# Designing a Binder Around a Target's Exposed Phenylalanine

A single phenylalanine on a target helix is the landmark of this site: a flat, greasy ring with leucines to one side and acidic residues close by. The target is a class II aldolase/adducin family protein from Paenibacillaceae, and the sequence shown may be only one of its domains. The binder is a small protein of two helices and three strands.

Target sequence: MEPEDLVLVREGSVEQGKQPSRSVLLHRAIYAQQPHVGSVLVAHSPYTMAFALTDRPFESKTIPEAYILLRGMPKLPFESVYASAEETAARFAPDVPLALVENNCVIATGSSLLNAFDRLEVAEYSAKSIIEAANLGAIVHMDDDSIRDIERAFGL

Starting binder: MTLREFLENSDARSLEIIPFAGDYILRLFFKDGSIKAKRFKSKTRSFVDNPEEFKEEVEKAIEEILQ

Predicted starting complex, target first:
Amino acid sequence: MEPEDLVLVREGSVEQGKQPSRSVLLHRAIYAQQPHVGSVLVAHSPYTMAFALTDRPFESKTIPEAYILLRGMPKLPFESVYASAEETAARFAPDVPLALVENNCVIATGSSLLNAFDRLEVAEYSAKSIIEAANLGAIVHMDDDSIRDIERAFGL
Amino acid sequence: MTLREFLENSDARSLEIIPFAGDYILRLFFKDGSIKAKRFKSKTRSFVDNPEEFKEEVEKAIEEILQ
Repeated sequence: MEPEDLVLVREGSVEQGKQPSRSVLLHRAIYAQQPHVGSVLVAHSPYTMAFALTDRPFESKTIPEAYILLRGMPKLPFESVYASAEETAARFAPDVPLALVENNCVIATGSSLLNAFDRLEVAEYSAKSIIEAANLGAIVHMDDDSIRDIERAFGL
Repeated sequence: MTLREFLENSDARSLEIIPFAGDYILRLFFKDGSIKAKRFKSKTRSFVDNPEEFKEEVEKAIEEILQ
């Protein structure tokens, strides 16, 4: 008799029913390929996840902070966390710190755990704003001149 | 220890918080290659909707991992 909770409590180290090394390979691949990344955070933040659960593209031209952080955020196949660590890691870059994984999770990278967490919060607040604004009507996006000004100001 | 203090000062390099069977699993990946995990309950399903309560639940799980 080995309840799932007993396994977790006994060692505090092994996820129930999963191979622990599968996500380890992804974390290692990101650190190896992306030397600017100091920390990786994987989470299931619900508003951001709505875009991983649907065909809706994540629209980043909403406010400057969302554009700066999220403009290149890819949506990756479900298996990207477990099966294709090297290909998944290659999708990250200094200007692509986050990725959605279909039906699975959000991956946030940063220079530190705190930086990655702050970035995940930006993504979640942006996603929440988009979803709530849809109840009010069509989103008015920033125009091309505003986008160019942002890109110039932040060296994008 | 607060979540912010942990995030700023931790030996952990990576962190995962994934929902599991109505609970959450917190996994910490340490620089020496070790991994520690803790299943924890949360009344809050999103750190955006009730961030202080969720942070406290995560802090408790971290403390149990690190004890």

The phenylalanine is the target's F117. Beside it lie L113 and L114, with D118, E121 and E124 adding negative charge. Farther along, the target strand running through V40 and V42 offers its backbone for pairing, and H27 and Y31 supply polar, aromatic surface. Everything below, structures and binding outcomes alike, is inferred by computation; nothing was measured.

Each round tests one or more replacements on the best design so far, the incumbent. A variant predicted to bind better becomes the new incumbent; otherwise the incumbent stays.

## Strand 2 and helix 1

The first round tests R27→N, on the binder's strand 2. The replacement is expected to leave affinity for the target intact, so the starting design stays the incumbent. R27 hydrogen-bonds to the target's S23, while the shorter N27 makes no lasting contact. The binder also shifts: V48 gains packing on Y47 as F47 loses L120. The S23 bond probably contributes little.

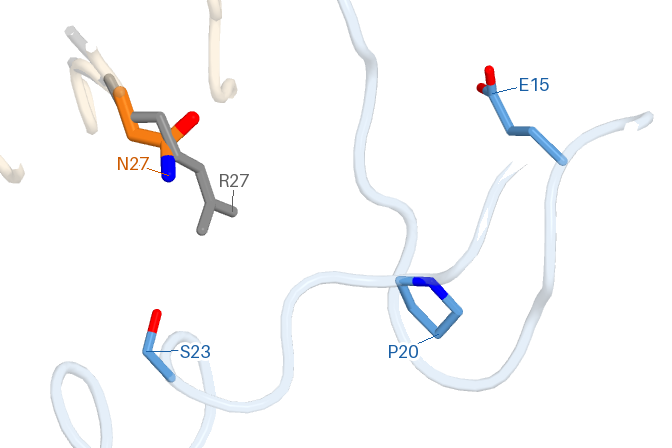
R27→N in close-up, with the old side chain gray, the new one orange, and the target's E15, P20 and S23 blue. Throughout, dashed lines are the polar contacts of just the one model drawn; the text goes by what most predictions agree on, which may be fewer bonds.

Next comes F6→M, in helix 1. Introduced into the binder, it gives an affinity that is predicted to be severely compromised, and it is dropped. Neither F6 nor M6 holds a steady contact with the target, yet the binder moves. L3 and L7 lose F117, and E8 loses L114. New backbone pairing, from the binder's I35 to G17 and from its A37 to E15, does not make up for this. The aromatic bulk of F6 may help hold helix 1 in place.

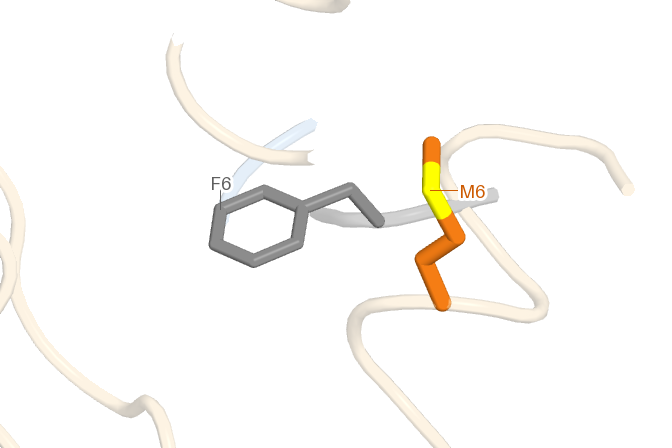
F6→M, with the old binder laid onto the new pose and no target residue close enough to be drawn.

## Strand 1 along the target's edge

E16→M falls on strand 1. Seemingly, the variant's predicted affinity is lower than the incumbent's, so E16 stays. E16 hydrogen-bonds to S23 and H27 and packs on H27 and V42. M16 still packs on all three residues but forms neither hydrogen bond. Methionine is a poor stand-in for a charged, polar side chain, which probably explains the loss.

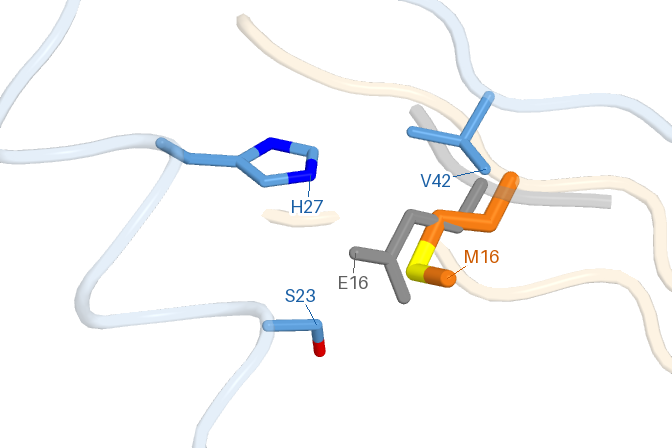
E16→M beside the target's S23, H27 and V42.

The next round combines L3→K/R4→K/E8→Y/R13→F, three replacements in helix 1 and one in strand 1. Predicted binding strength for the variant seems far lower than for the incumbent, and none is kept. L3 packs on F117, and R4 and E8 pack on L114; K3 and K4 hold nothing steadily, and Y8 only brushes S112. R13 packs on Y31, bonds through its backbone to Y31 and S39, and reaches the backbone of G38 with its side chain; F13 merely grazes that area. L7 also loses F117. The binder shifts, and no single replacement can be blamed.

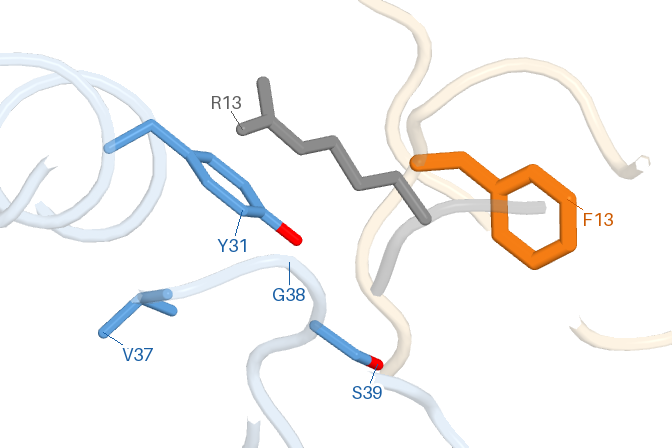
R13→F, one of the four replacements, near the target's Y31, V37, G38 and S39.

L15→M is also on strand 1. In the binder, it is expected to raise affinity for the target, so M15 is carried forward. Both side chains pack on L41, and both residues pair through their backbones with V40 and V42. The only listed gain is distant, V48 packing on Y47, so the contacts do not really explain the improvement.

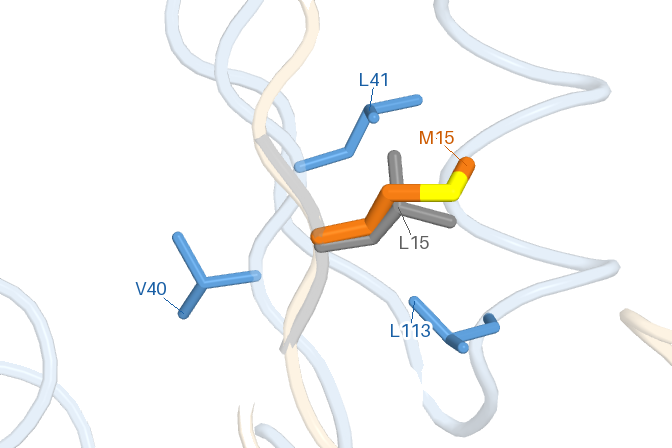
L15→M beside the target's V40, L41 and L113.

## Helix 2, helix 1 and the strands between

V58→M is in helix 2. Introduced into the binder, it gives an affinity that is predicted to be improved, and M58 joins M15 in the incumbent. V58 has no steady contact, whereas M58 packs on F117, probably because its side chain is longer. I17 also gains L41 and S46 gains Y47, although R4 loses a salt bridge with D118.

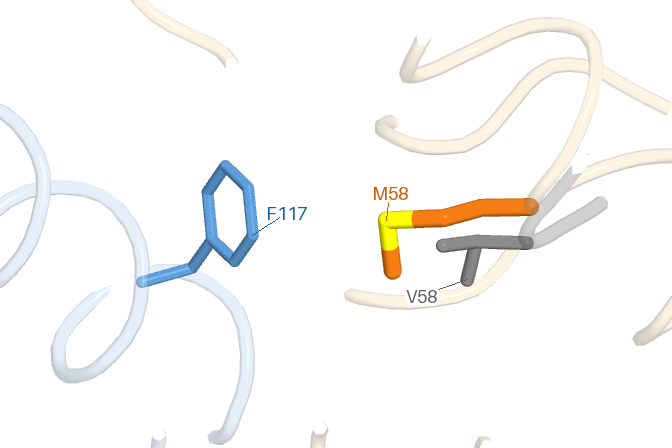
V58→M facing the target's F117.

Four replacements follow together: R4→E/F20→H/I25→K/R27→E. Seemingly, the variant's predicted affinity is the same as the incumbent's, which stays unchanged. E4 packs on L114 just as R4 does. The other three positions have no steady target contact before or after, which may be why so much new chemistry changes so little. Opposing effects could still be hidden in the group.

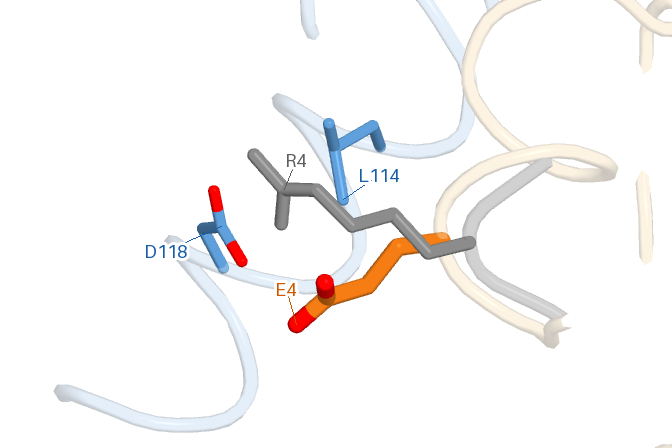
R4→E, one of the four replacements, near the target's L114 and D118.

I17→L returns to strand 1. Predicted binding strength for the variant seems level with the incumbent's, so I17 remains. I17 packs on L41 and pairs through its backbone with V42 and H44. L17 loses the L41 packing but keeps both backbone bonds, and nearby S14 loses V40. Swapping one greasy side chain for another of equal size is a mild change.

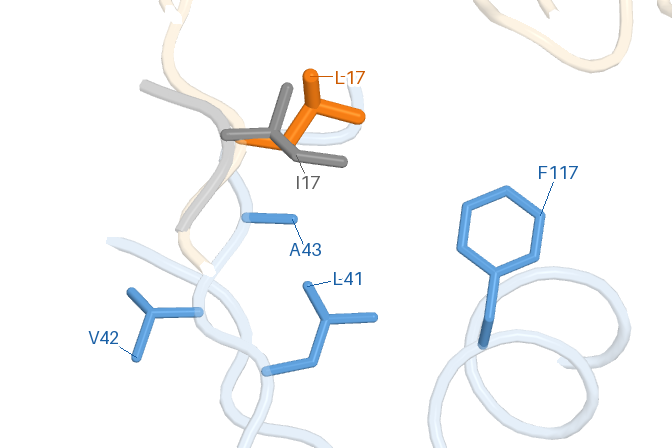
I17→L beside the target's L41, V42, A43 and F117.

## Strand 3, the loop and helix 2

This round joins K38→N/R45→Y/F47→L/K55→H. In the binder, the set is expected to raise affinity for the target, and all four are carried forward. K38 packs on L6; N38 does not. R45 packs on P46, and Y45 covers both P46 and Y47. F47 touches S45, L120, E121 and E124, while L47 keeps the two glutamates and gains F117. K55 packs on F117 and forms a salt bridge with E121; H55 keeps the packing and hydrogen-bonds to E121 instead. The binder shifts, R4 regains its salt bridge with D118, and S14 loses V40. The contacts cannot say which replacement matters.

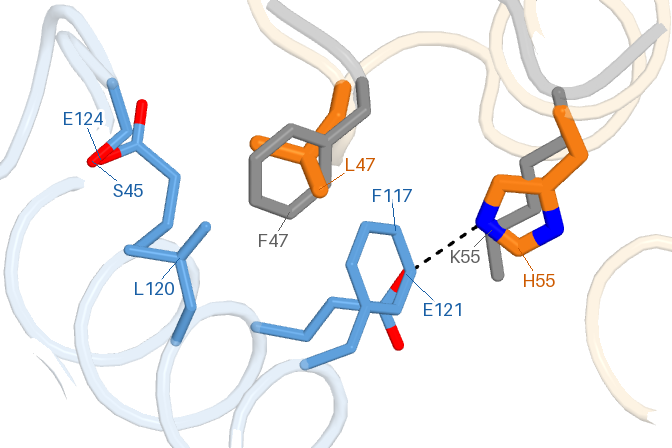
F47→L and K55→H, two of the four replacements, around the target's S45, F117, L120, E121 and E124.

Y45→E tests one of those loop positions alone. Introduced into the binder, it gives an affinity that is predicted to be conserved, and Y45 stays. The tyrosine packs on P46 and Y47, but E45 only skims P46. That packing probably adds little by itself.

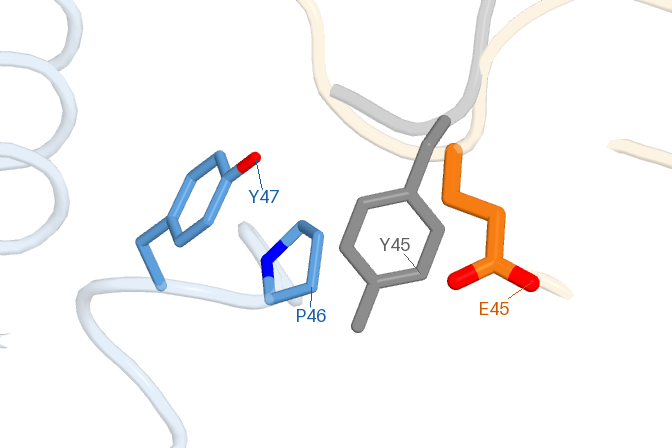
Y45→E near the target's P46 and Y47.

## Helix 1 and its neighbors

L7→G strikes the middle of helix 1's contact surface. Seemingly, the variant's predicted affinity is far lower than the incumbent's, and L7 is retained. L7 packs on L113, L114 and F117 and pairs through its backbone with L114. G7 keeps none of this, having no side chain to bury. The binder shifts: F6 and M15 move onto L113, and M15 also reaches F117, but R4 loses D118, E8 loses L114 and I17 loses its bond with H44.

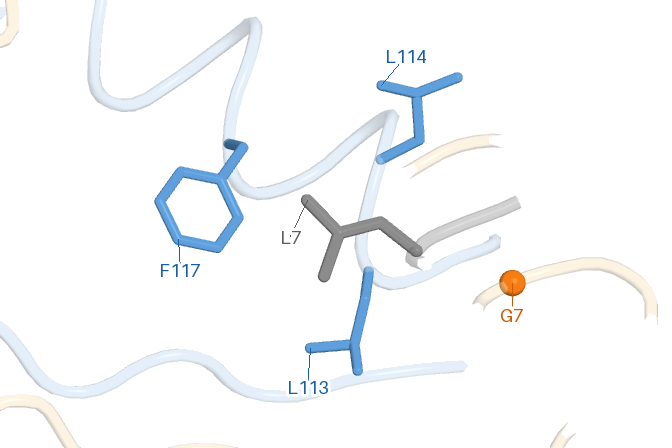
L7→G facing the target's L113, L114 and F117.

I17→L/P19→A/S46→T/M58→V spans strand 1, the loop and helix 2. Predicted binding strength for the variant seems lower than for the incumbent, so all four are dropped. L17 again loses L41 but keeps its backbone bonds. A19 still packs on H44 and adds a backbone bond to it. T46 keeps P46 and Y47 but loses S46's packing and hydrogen bond with E124. V58 gives up F117, which may contribute to the loss, since the reverse change on its own was predicted to help. Y45 also loses P46 and Y47. The group does not isolate a cause.

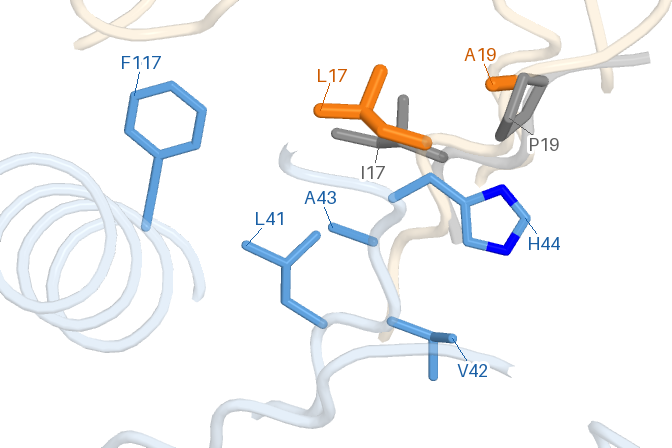
I17→L and P19→A, two of the four replacements, beside the target's L41, V42, A43, H44 and F117.

I17→L is now tried alone on the current incumbent. In the binder, it is expected to leave affinity for the target intact, and I17 stays. L17 loses L41 and keeps its backbone bonds with V42 and H44, while Y45 loses Y47. This replacement is therefore an unlikely main cause of the previous round's decline.

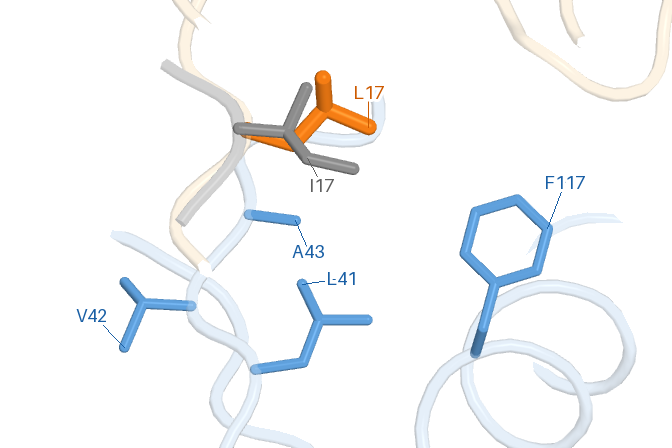
I17→L on the current incumbent, beside the target's L41, V42, A43 and F117.

S10→G sits in the loop after helix 1. Introduced into the binder, it gives an affinity that is predicted to be conserved, and S10 stays. Neither residue steadily touches the target. Nearby, L7 gains a backbone bond with L113 and M15 packs on L113, while L3 loses F117; these changes may offset one another.

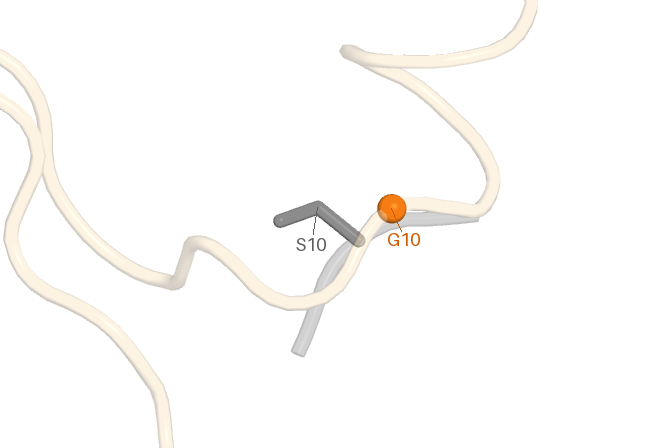
S10→G, with no target residue close enough to be drawn.

I17→L/I18→Y/Y45→R/H55→Q are tested together. Seemingly, the variant's predicted affinity is the same as the incumbent's, which stands. L17 behaves as before. Y18 packs on V42 and H44, where I18 has no steady contact. R45 only grazes P46, and Q55 keeps F117 but loses the bond to E121. L7 gains a backbone bond with L113 and V48 gains E121, while L3 loses F117. Gains and losses may balance, though the group cannot show it.

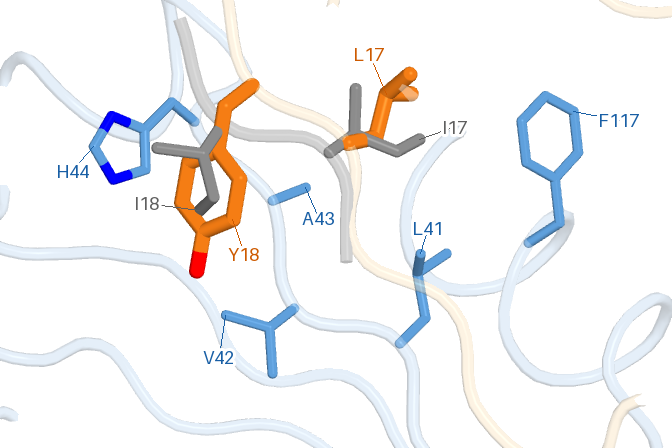
I17→L and I18→Y, two of the four replacements, beside the target's L41, V42, A43, H44 and F117.

S42→A is in the loop between strand 3 and the final helix. Predicted binding strength for the variant seems level with the incumbent's, and S42 stays. Neither side chain contacts the target, which fits the result; the one listed gain is F20 packing on M1.

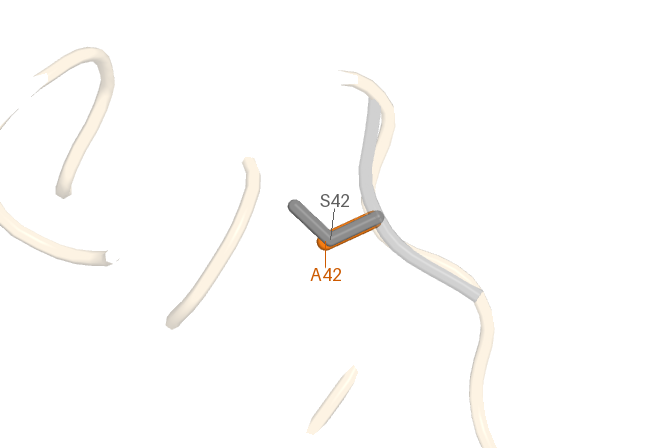
S42→A, with no target residue close enough to be drawn.

## The final design

The best design carries L15→M, V58→M, K38→N, R45→Y, F47→L and K55→H. It is predicted to bind far more strongly than the starting design.

Final binder: MTLREFLENSDARSMEIIPFAGDYILRLFFKDGSIKANRFKSKTYSLVDNPEEFHEEMEKAIEEILQ

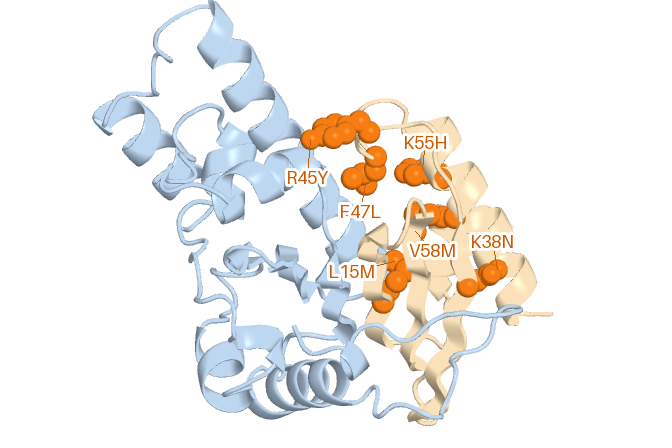
The whole final complex, with the target pale blue, the binder pale orange, and the side chains that differ from the start shown as orange spheres.

## What this target wants from a binder

The predictions favor a greasy cluster around F117. L7 is its clearest anchor: a sizeable hydrophobic side chain belongs there, and glycine should be avoided. Methionine at 58 is favored over valine. F6 should stay aromatic rather than become methionine, even though it has no steady contact of its own.

Along strand 1, E16 should keep its polar, charged side chain facing S23 and H27. Methionine is favored at 15, for reasons the contacts leave open. At 17, isoleucine and leucine look interchangeable while the backbone pairing with V42 and H44 holds.

Other lessons are less certain. Replacing L3, R4, E8 and R13 together is predicted to be very harmful, but the culprit is unknown; glutamate at 4 is tolerated within another group. The set N38, Y45, L47 and H55 helps as a whole, yet Y45 alone can become glutamate without a predicted penalty. D49, which reaches the target's K128, is never tested, so keeping its negative charge is only a sensible default.